The starting design was a nanobody against a bacterial type II toxin-antitoxin mRNA interferase toxin of the RelE/StbE family. All structures and binding effects described here were model predictions, and experiments might show something different.

Target sequence: MVLYKTPSFIRAAKQLIKKNPYISNDFKNTLEKLAEDPFDAQLKTHKLKGRLFGSYACSVNYEIRIIFQLIKDDDKREKIILFEGIGTHDNVY

Starting nanobody: EVQLVESGGGVVQPGGSLRLSCVASRIKSGLEAMAWYRQTPGNQRDWLATILIEGGTAYADSVKGRFTVSRDNAKNTVYLQMNSLRPEDTALYYCRDYENDYWGQGTLVTVSS

Here is the predicted structure of the unmutated complex.
């Protein structure tokens, strides 16, 4: 999987890690698992409803979520993860 | 600064088709990731489709199979082909540039008898 990080996602991730340095390893591990398989059971990936309908969420830890889209390029048979946001449940939903 | 201008909205009967355009200007770098959203009164903007500069796409379930996003990189233009339109597709349609975090002003689509 190819990872595409939007500027807003990068800013949110940097702020979150600065405020909560202890999640840095969980964040790194989550990105590695997403790159291997976004539906790995440990990620607890699920499809969102409402304004984020069609997007997915996964767990960094019990509190922190990443919101992303799965993009496929059928011509290249390539799958891309576009990161939309990161934060606590209340801040991303 | 980047400007995004949507066009192609209008009034169409149920089952009809429209093609929306989003033209980007004043850009210094490519439009790496572009998306279409729509908004009905009193609601947040709903994501519809995303297209990457290399051609990769994603669609919201509500429009998959009916809407097709495409792009012409030579013209800095992204399109949304909307087929089999329904009254619930009535909305203000926006394009978005993820790289620069810009939105267009929107183009109105009305689907009614």
């Amino acid at each position: 999987m190819v990872l595409y990080k939007t500027p807003s996602f990068i800013r949110a991730a940097k702020q979150l890690i600065k405020k909560n340095p202890y999640i840095s390893n969980d964040f790194k591990n989550t990105l590695e698992k997403l790159a291997e398989d976004p539906f790995d059971a440990q990620l607890k990936t699920h499809k969102l409803k409402g304004r984020l309908f069609g997007s997915y969420a996964c767990s960094v830890n019990y509190e922190i979520r990443i919101i992303f889209q799965l993009i496929k390029d059928d011509d290249k048979r390539e799958k891309i993860i576009l990161f939309e946001g990161i934060g606590t449940h209340d801040n991303v939903y | 600064e980047v400007q995004l201008v949507e066009s192609g909205g209008g009034v169409v009967q149920p089952g009809g088709s429209l093609r929306l355009s989003c033209v980007a200007s004043r850009i210094k770098s490519g439009l790496e990731a572009m998306a279409w959203y729509r908004q009905t009164p009193g609601n947040q903007r709903d994501w519809l489709a995303t297209i990457l500069i290399e051609g990769g796409t994603a669609y919201a379930d509500s429009v998959k199979g009916r809407f097709t996003v495409s792009r012409d990189n030579a013209k800095n233009t992204v399109y949304l082909q909307m087929n089999s339109l329904r009254p619930e597709d009535t909305a203000l349609y926006y394009c978005r540039d993820y790289e620069n975090d810009y939105w267009g002003q929107g183009t109105l689509v009305t689907v009614s008898s």

Residues are numbered sequentially along each chain, not by an antibody scheme.

The nanobody sat mainly against the target's strands. In CDR1, Glu32 and Ala33 rested on target Tyr4. In CDR2, Thr50 hydrogen-bonded to target Gln69, Thr50, Leu52 and Ala58 gathered around target Ile71, Leu52 also met target Ile80, and Thr57 paired backbone to backbone with target Lys72. In CDR3, Tyr98 lay against target Thr6 and Leu82 and hydrogen-bonded to Gln69, while Glu99 hydrogen-bonded to target Tyr4. Framework residues Gln44, Trp47, Asp61 and Ser62 covered the target's neighboring loop region, with Asp61 forming a salt bridge to target Lys47.

Each round made replacements in the best design so far, called the reference, and was judged against it.

## Round 1: positions 52 and 54

L52Q with E54D was computed to be strongly unfavorable. Binder Leu52 had lain against target Ile71 and Ile80, while Glu54 only grazed target Asp73 and Lys76. The variant could not be placed reliably. A polar amide may have suited the two isoleucines poorly, although its effect was not separated from that of the shorter acid.

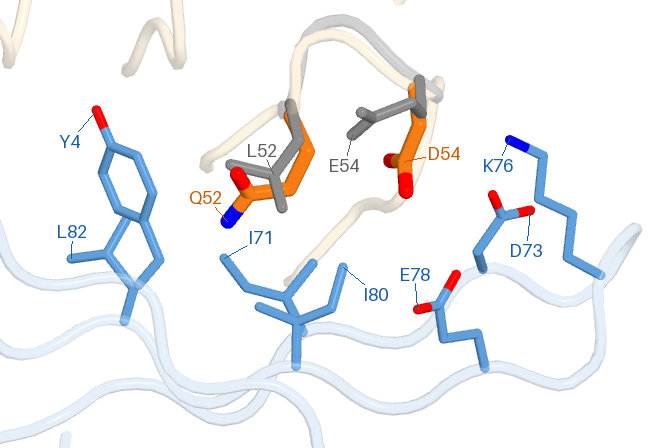
L52Q and E54D are overlaid on the earlier pose near target Ile71, Asp73, Lys76 and Ile80, with old side chains gray, new ones orange and target residues blue. These views use one predicted model apiece and draw its polar contacts as dashes; the text follows the consensus of the predictions, so the two can differ.

## Round 2: positions 52, 54 and 98

The combination of L52F, E54Y and Y98R was predicted to be highly deleterious, and its binding position was uncertain. Binder Tyr98 had offered a ring to target Thr6 and Leu82 and a hydrogen bond to Gln69. Arginine probably matched that partly nonpolar site less well, though the two new rings in CDR2 could also have interfered.

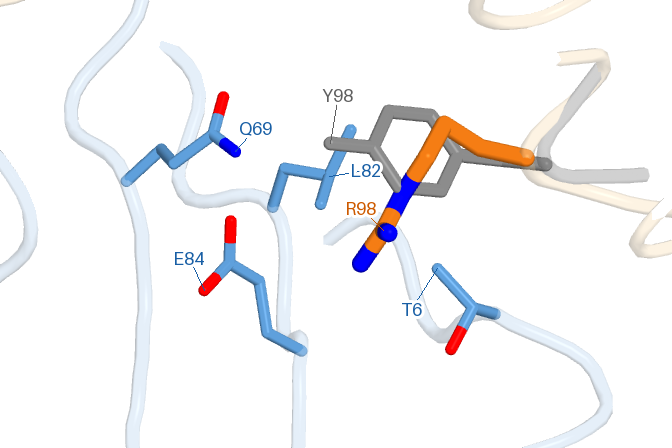
Y98R is overlaid on the earlier pose beside target Thr6, Gln69, Leu82 and Glu84.

## Round 3: positions 32, 52 and 99

Together, E32I, L52Y and E99D were superior by the score, and this variant became the reference. Binder Ile32 kept the contact with target Tyr4, plausibly giving its ring a more hydrophobic partner. Asp99 retained the hydrogen bond to Tyr4 and added one through its backbone. Tyr52 touched target Ile80 but no longer Ile71. Binder Glu54 also settled against target Lys76, albeit near the like charge of target Glu78. No single replacement could be credited.

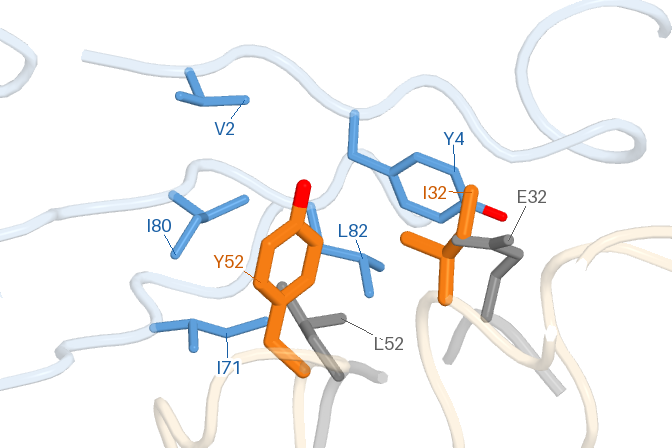
L52Y and E32I are shown with target Tyr4, Ile71, Ile80 and Leu82.

## Round 4: positions 50 and 99

T50W and D99T produced a variant far inferior by the score, with no dependable pose. Binder Thr50 had hydrogen-bonded to target Gln69 while touching Ile71, and a bulky indole may not have fitted that space. Threonine at 99 also removed the carboxylate beside target Tyr4.

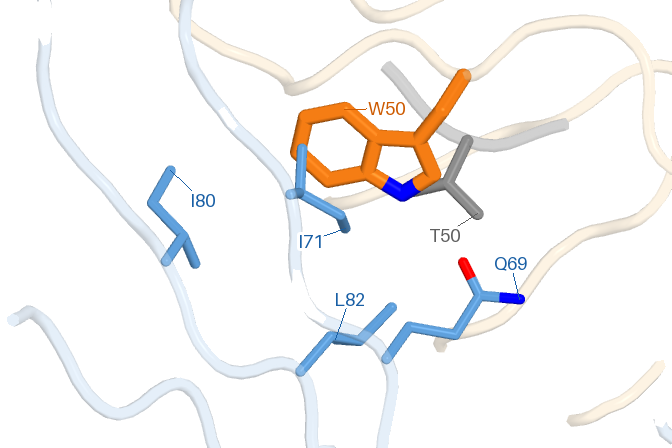
T50W is shown among target Gln69, Ile71, Ile80 and Leu82.

## Round 5: positions 32 and 99

Pairing I32F with D99V was predicted to be strongly deleterious. Both original binder residues had engaged target Tyr4, and the variant's placement was unresolved. Valine cannot make a side-chain hydrogen bond, and phenylalanine needs more room than isoleucine, so either may have disturbed this site.

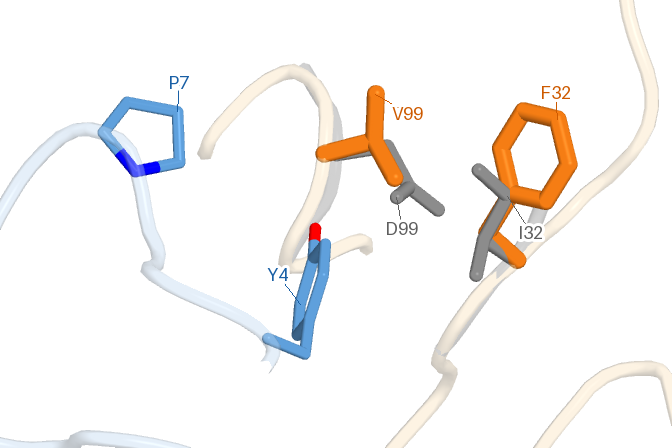
D99V and I32F are overlaid on the earlier pose near target Tyr4 and Pro7.

## Round 6: positions 33 and 52

A33G with Y52T was computed to be unfavorable. Binder Ala33 had touched target Tyr4, and Tyr52 had covered target Ile80. No trustworthy pose emerged, but both replacements shrank side chains and presumably left less surface to bury against the target.

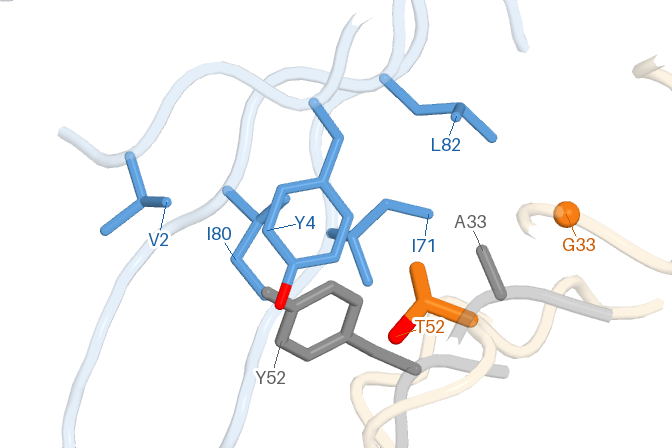
Y52T and A33G are shown near target Tyr4, Ile71, Ile80 and Leu82.

## Round 7: positions 50 and 101

The variant carrying T50R and D101Y was much inferior by the score and could not be positioned with confidence. It put a long, charged side chain where binder Thr50 had met target Gln69 and Ile71. It also removed the acid that let Asp101 form a salt bridge with target Arg11. Either change could have been costly.

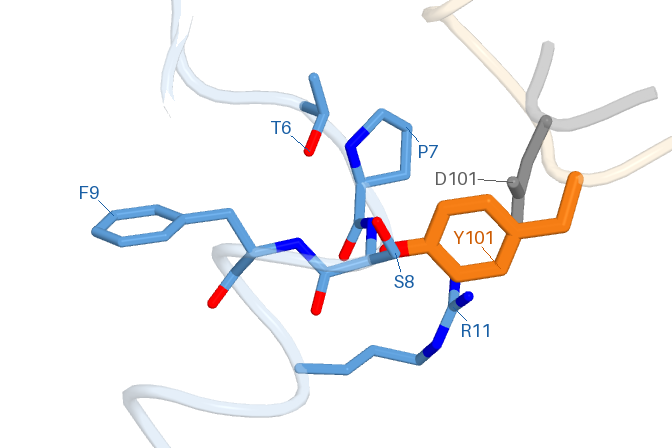
D101Y is overlaid on the earlier pose beside target Pro7, Ser8 and Arg11.

## Round 8: positions 56 and 99

G56L and D99I were computed to be very unfavorable, leaving the pose in doubt. Binder Gly56 had only brushed target Ile71, Lys72 and Asp73, but leucine might have restricted the CDR2 backbone there. Isoleucine at 99, like valine, offered target Tyr4 no polar side chain.

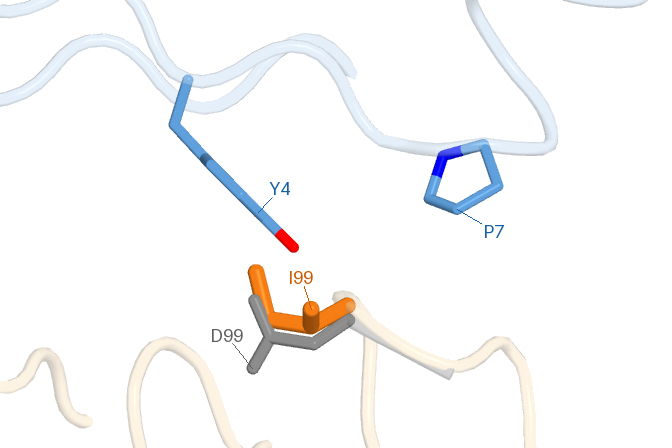
D99I is overlaid on the earlier pose next to target Tyr4 and Pro7.

## Round 9: positions 54 and 101

A strongly deleterious effect was predicted for E54I with D101V. Binder Glu54 had lain against target Lys76, and Asp101 had paired with target Arg11. Without a credible new pose, the simplest inference was that losing acids beside basic residues outweighed any relief of repulsion from target Glu78.

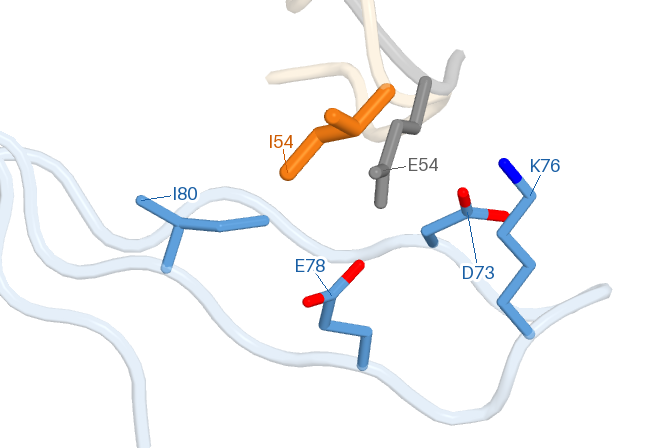
E54I is overlaid on the earlier pose near target Asp73, Lys76, Glu78 and Ile80.

## Round 10: positions 32 and 98

I32G plus Y98P was far inferior by the score and yielded no reliable arrangement. Binder Ile32 had rested on target Tyr4, while Tyr98 spanned target Tyr4, Thr6 and Leu82 and hydrogen-bonded to Gln69. Glycine and proline could supply little of that surface, and both may have altered loop shape.

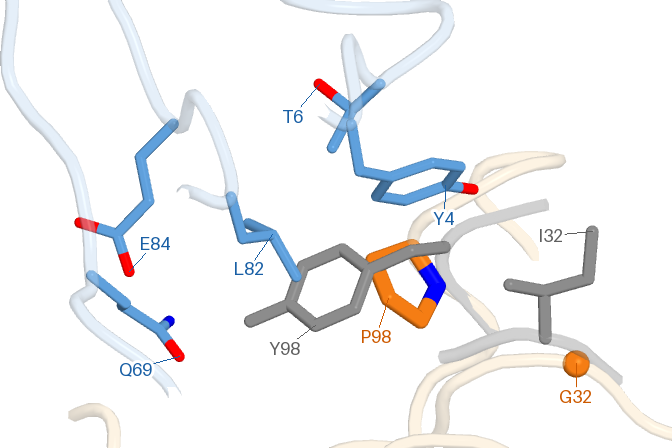
Y98P and I32G are overlaid on the earlier pose with target Tyr4, Thr6, Gln69 and Leu82.

## Round 11: positions 52 and 100

Y52M with N100Y was predicted to be highly beneficial and was carried forward as the reference. Where binder Tyr52 had met only target Ile80, Met52 reached Tyr4, Ile71, Ile80 and Leu82, suggesting that a flexible hydrophobic chain filled this patch better. Asn100 had lacked a steady contact, whereas Tyr100 lay against target Pro7, a common pairing for an aromatic ring.

The pose also shifted. Binder Ala33 moved from target Tyr4 to Leu82, Gln44 met target Gly50 and redirected its hydrogen bond to the backbone of target Arg51, and Asp61 lost its salt bridge with target Lys47. The gain belonged to the pair of replacements and this rearrangement together.

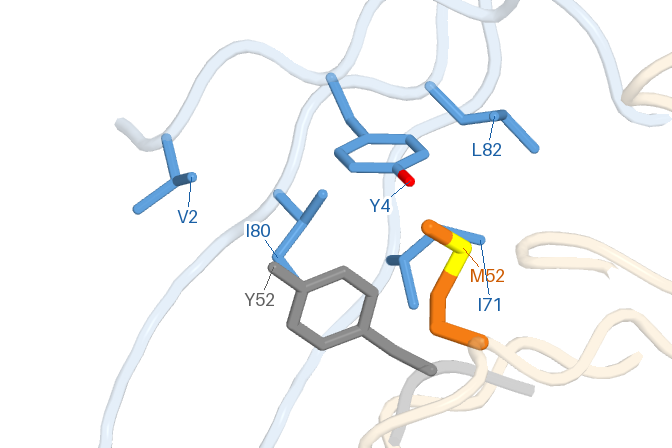
Y52M is shown among target Tyr4, Ile71, Ile80 and Leu82.

## Round 12: positions 32 and 99

I32V and D99Y were computed to be strongly unfavorable. Binder Val32 still touched target Tyr4. In the reference, Asp99 lay against target Pro7 and used its backbone to hydrogen-bond with Ser8. Tyr99 kept only the Pro7 contact, and binder Tyr100 lost its own, suggesting that the larger residue had displaced this stretch of CDR3.

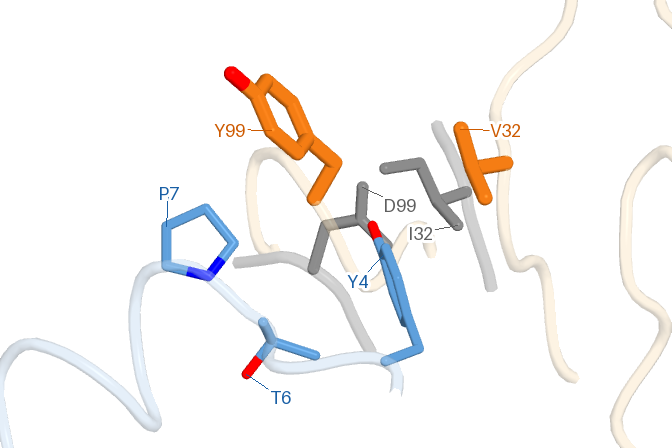
D99Y and I32V are shown with target Tyr4, Thr6 and Pro7.

## Round 13: positions 99 and 100

With D99R and Y100R, the design was greatly inferior by the score and had no convincing pose. The pair replaced the binder residues that held target Pro7 and Ser8. Adjacent positive charges may also have been unwelcome near target Arg11.

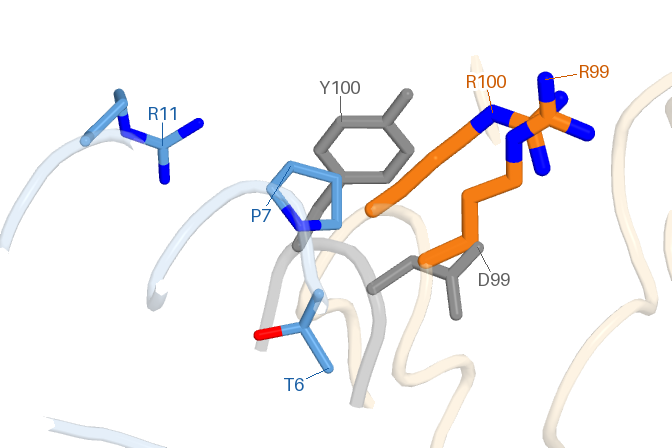
D99R and Y100R are shown near target Thr6, Pro7 and Arg11.

## Round 14: positions 32 and 56

I32R with G56T was predicted to be deleterious. Binder Arg32 stayed on target Tyr4, and Thr56 made fuller contact than glycine had, reaching target Ile71, Asp73 and Ile80. Binder Arg96 gained a salt bridge to target Glu84, and Asp99 a hydrogen bond to Tyr4. However, binder Met52 lost target Leu82, Glu54 lost a salt bridge to target Lys76, and Gln44 lost its bond to the target Arg51 backbone. Those losses apparently mattered more.

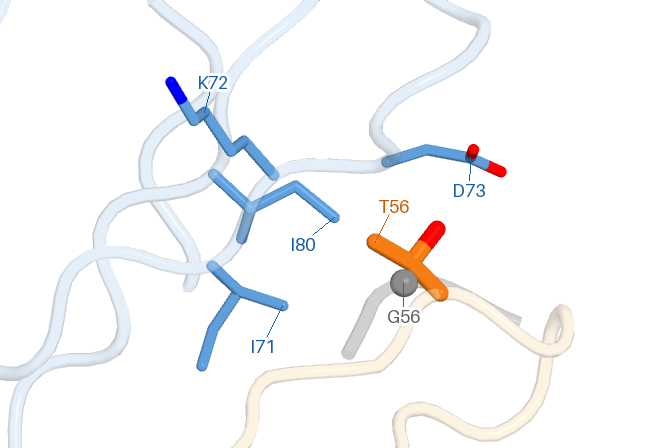
G56T is shown beside target Ile71, Lys72, Asp73 and Ile80.

## Round 15: positions 53 and 101

I53R and D101N were computed to be favorable, making this variant the reference. Binder position 53 had no steady target contact before or after, so contacts did not explain any part it played. Asp101 had merely skimmed target Ser8, whereas Asn101 hydrogen-bonded to it, perhaps because an amide can donate as well as accept. Binder Asp99 also regained a hydrogen bond to target Tyr4.

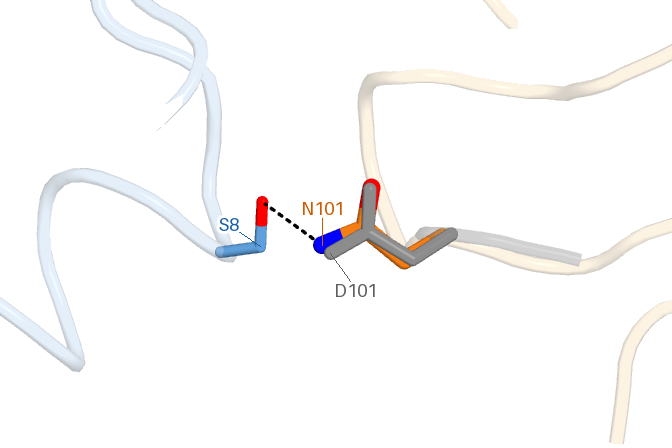
D101N is shown next to target Ser8.

## Round 16: positions 32 and 55

The prediction for I32P with G55D was strongly deleterious. Binder Pro32 lost the contact with target Tyr4, and Ala33 left target Leu82. Gly55 had grazed target Asp73, while Asp55 grazed target Asp75, another acid. New contacts from binder Ala58 to target Ile71 and from Arg96 to target Glu84 did not compensate for what was possibly a distorted CDR1.

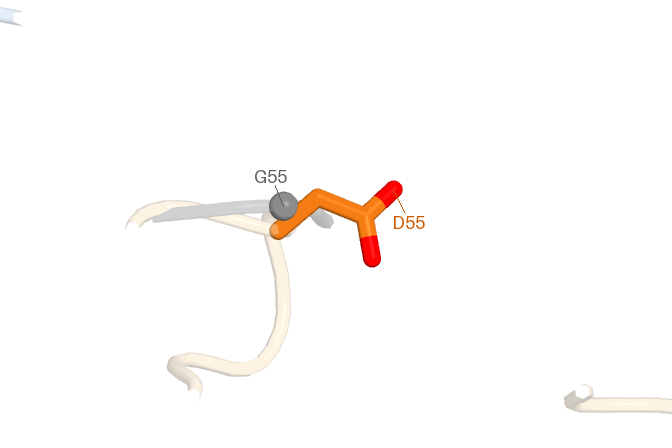
G55D is shown with the old binder overlaid on the new pose, and no target residue is close enough to be drawn.

## Round 17: positions 50 and 101

T50N together with N101H was far inferior by the score. The nanobody adopted a different pose. Binder Asn50 still touched target Ile71 but hydrogen-bonded to the Lys72 backbone instead of Gln69. His101 abandoned target Ser8 for target Leu52 and Glu84, hydrogen-bonding to the latter. These new bonds seemed a poor exchange for the earlier arrangement.

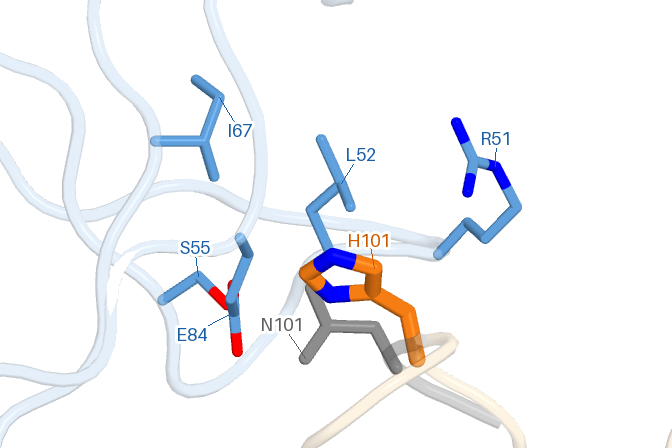
N101H is shown with the old binder overlaid on the new pose, near target Arg51, Leu52, Ile67 and Glu84.

## The final design

The best design came from round 15 and differed from the start by E32I, L52M, I53R, E99D, N100Y and D101N. It was far superior to the start by the score, and its interface was predicted with confidence.

Final nanobody: EVQLVESGGGVVQPGGSLRLSCVASRIKSGLIAMAWYRQTPGNQRDWLATIMREGGTAYADSVKGRFTVSRDNAKNTVYLQMNSLRPEDTALYYCRDYDYNYWGQGTLVTVSS

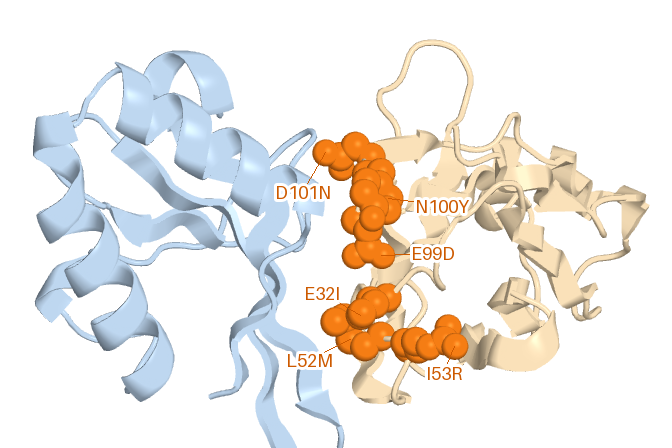
The final complex is shown with the target pale blue, the binder pale orange and the side chains that differ from the start as orange spheres.

## What the predictions favored

The predictions favored hydrophobic cover over target Tyr4, Ile71, Ile80 and Leu82, supplied by a flexible methionine at binder position 52, with Ile32 and Ala33 alongside. Target Gln69 was best served by the small hydroxyl side chain of binder Thr50 and by Tyr98, with framework Trp47 against it. At target Pro7 and Ser8, the preferred CDR3 had a short acid at 99 that also reached Tyr4, an aromatic ring at 100 and an amide at 101. Hydrogen bonds involving backbone atoms secured the edges, linking binder Gln44, Glu54 and Thr57 to target Arg51, Lys76 and Lys72, respectively.

The predictions disfavored variants that replaced binder Thr50, Tyr98 or Asp99, shrank residues 33 and 52, put glycine or proline at 32, or gave up Gly55 or Gly56. Because replacements always came in groups, these were patterns across variants and did not establish any single residue's contribution.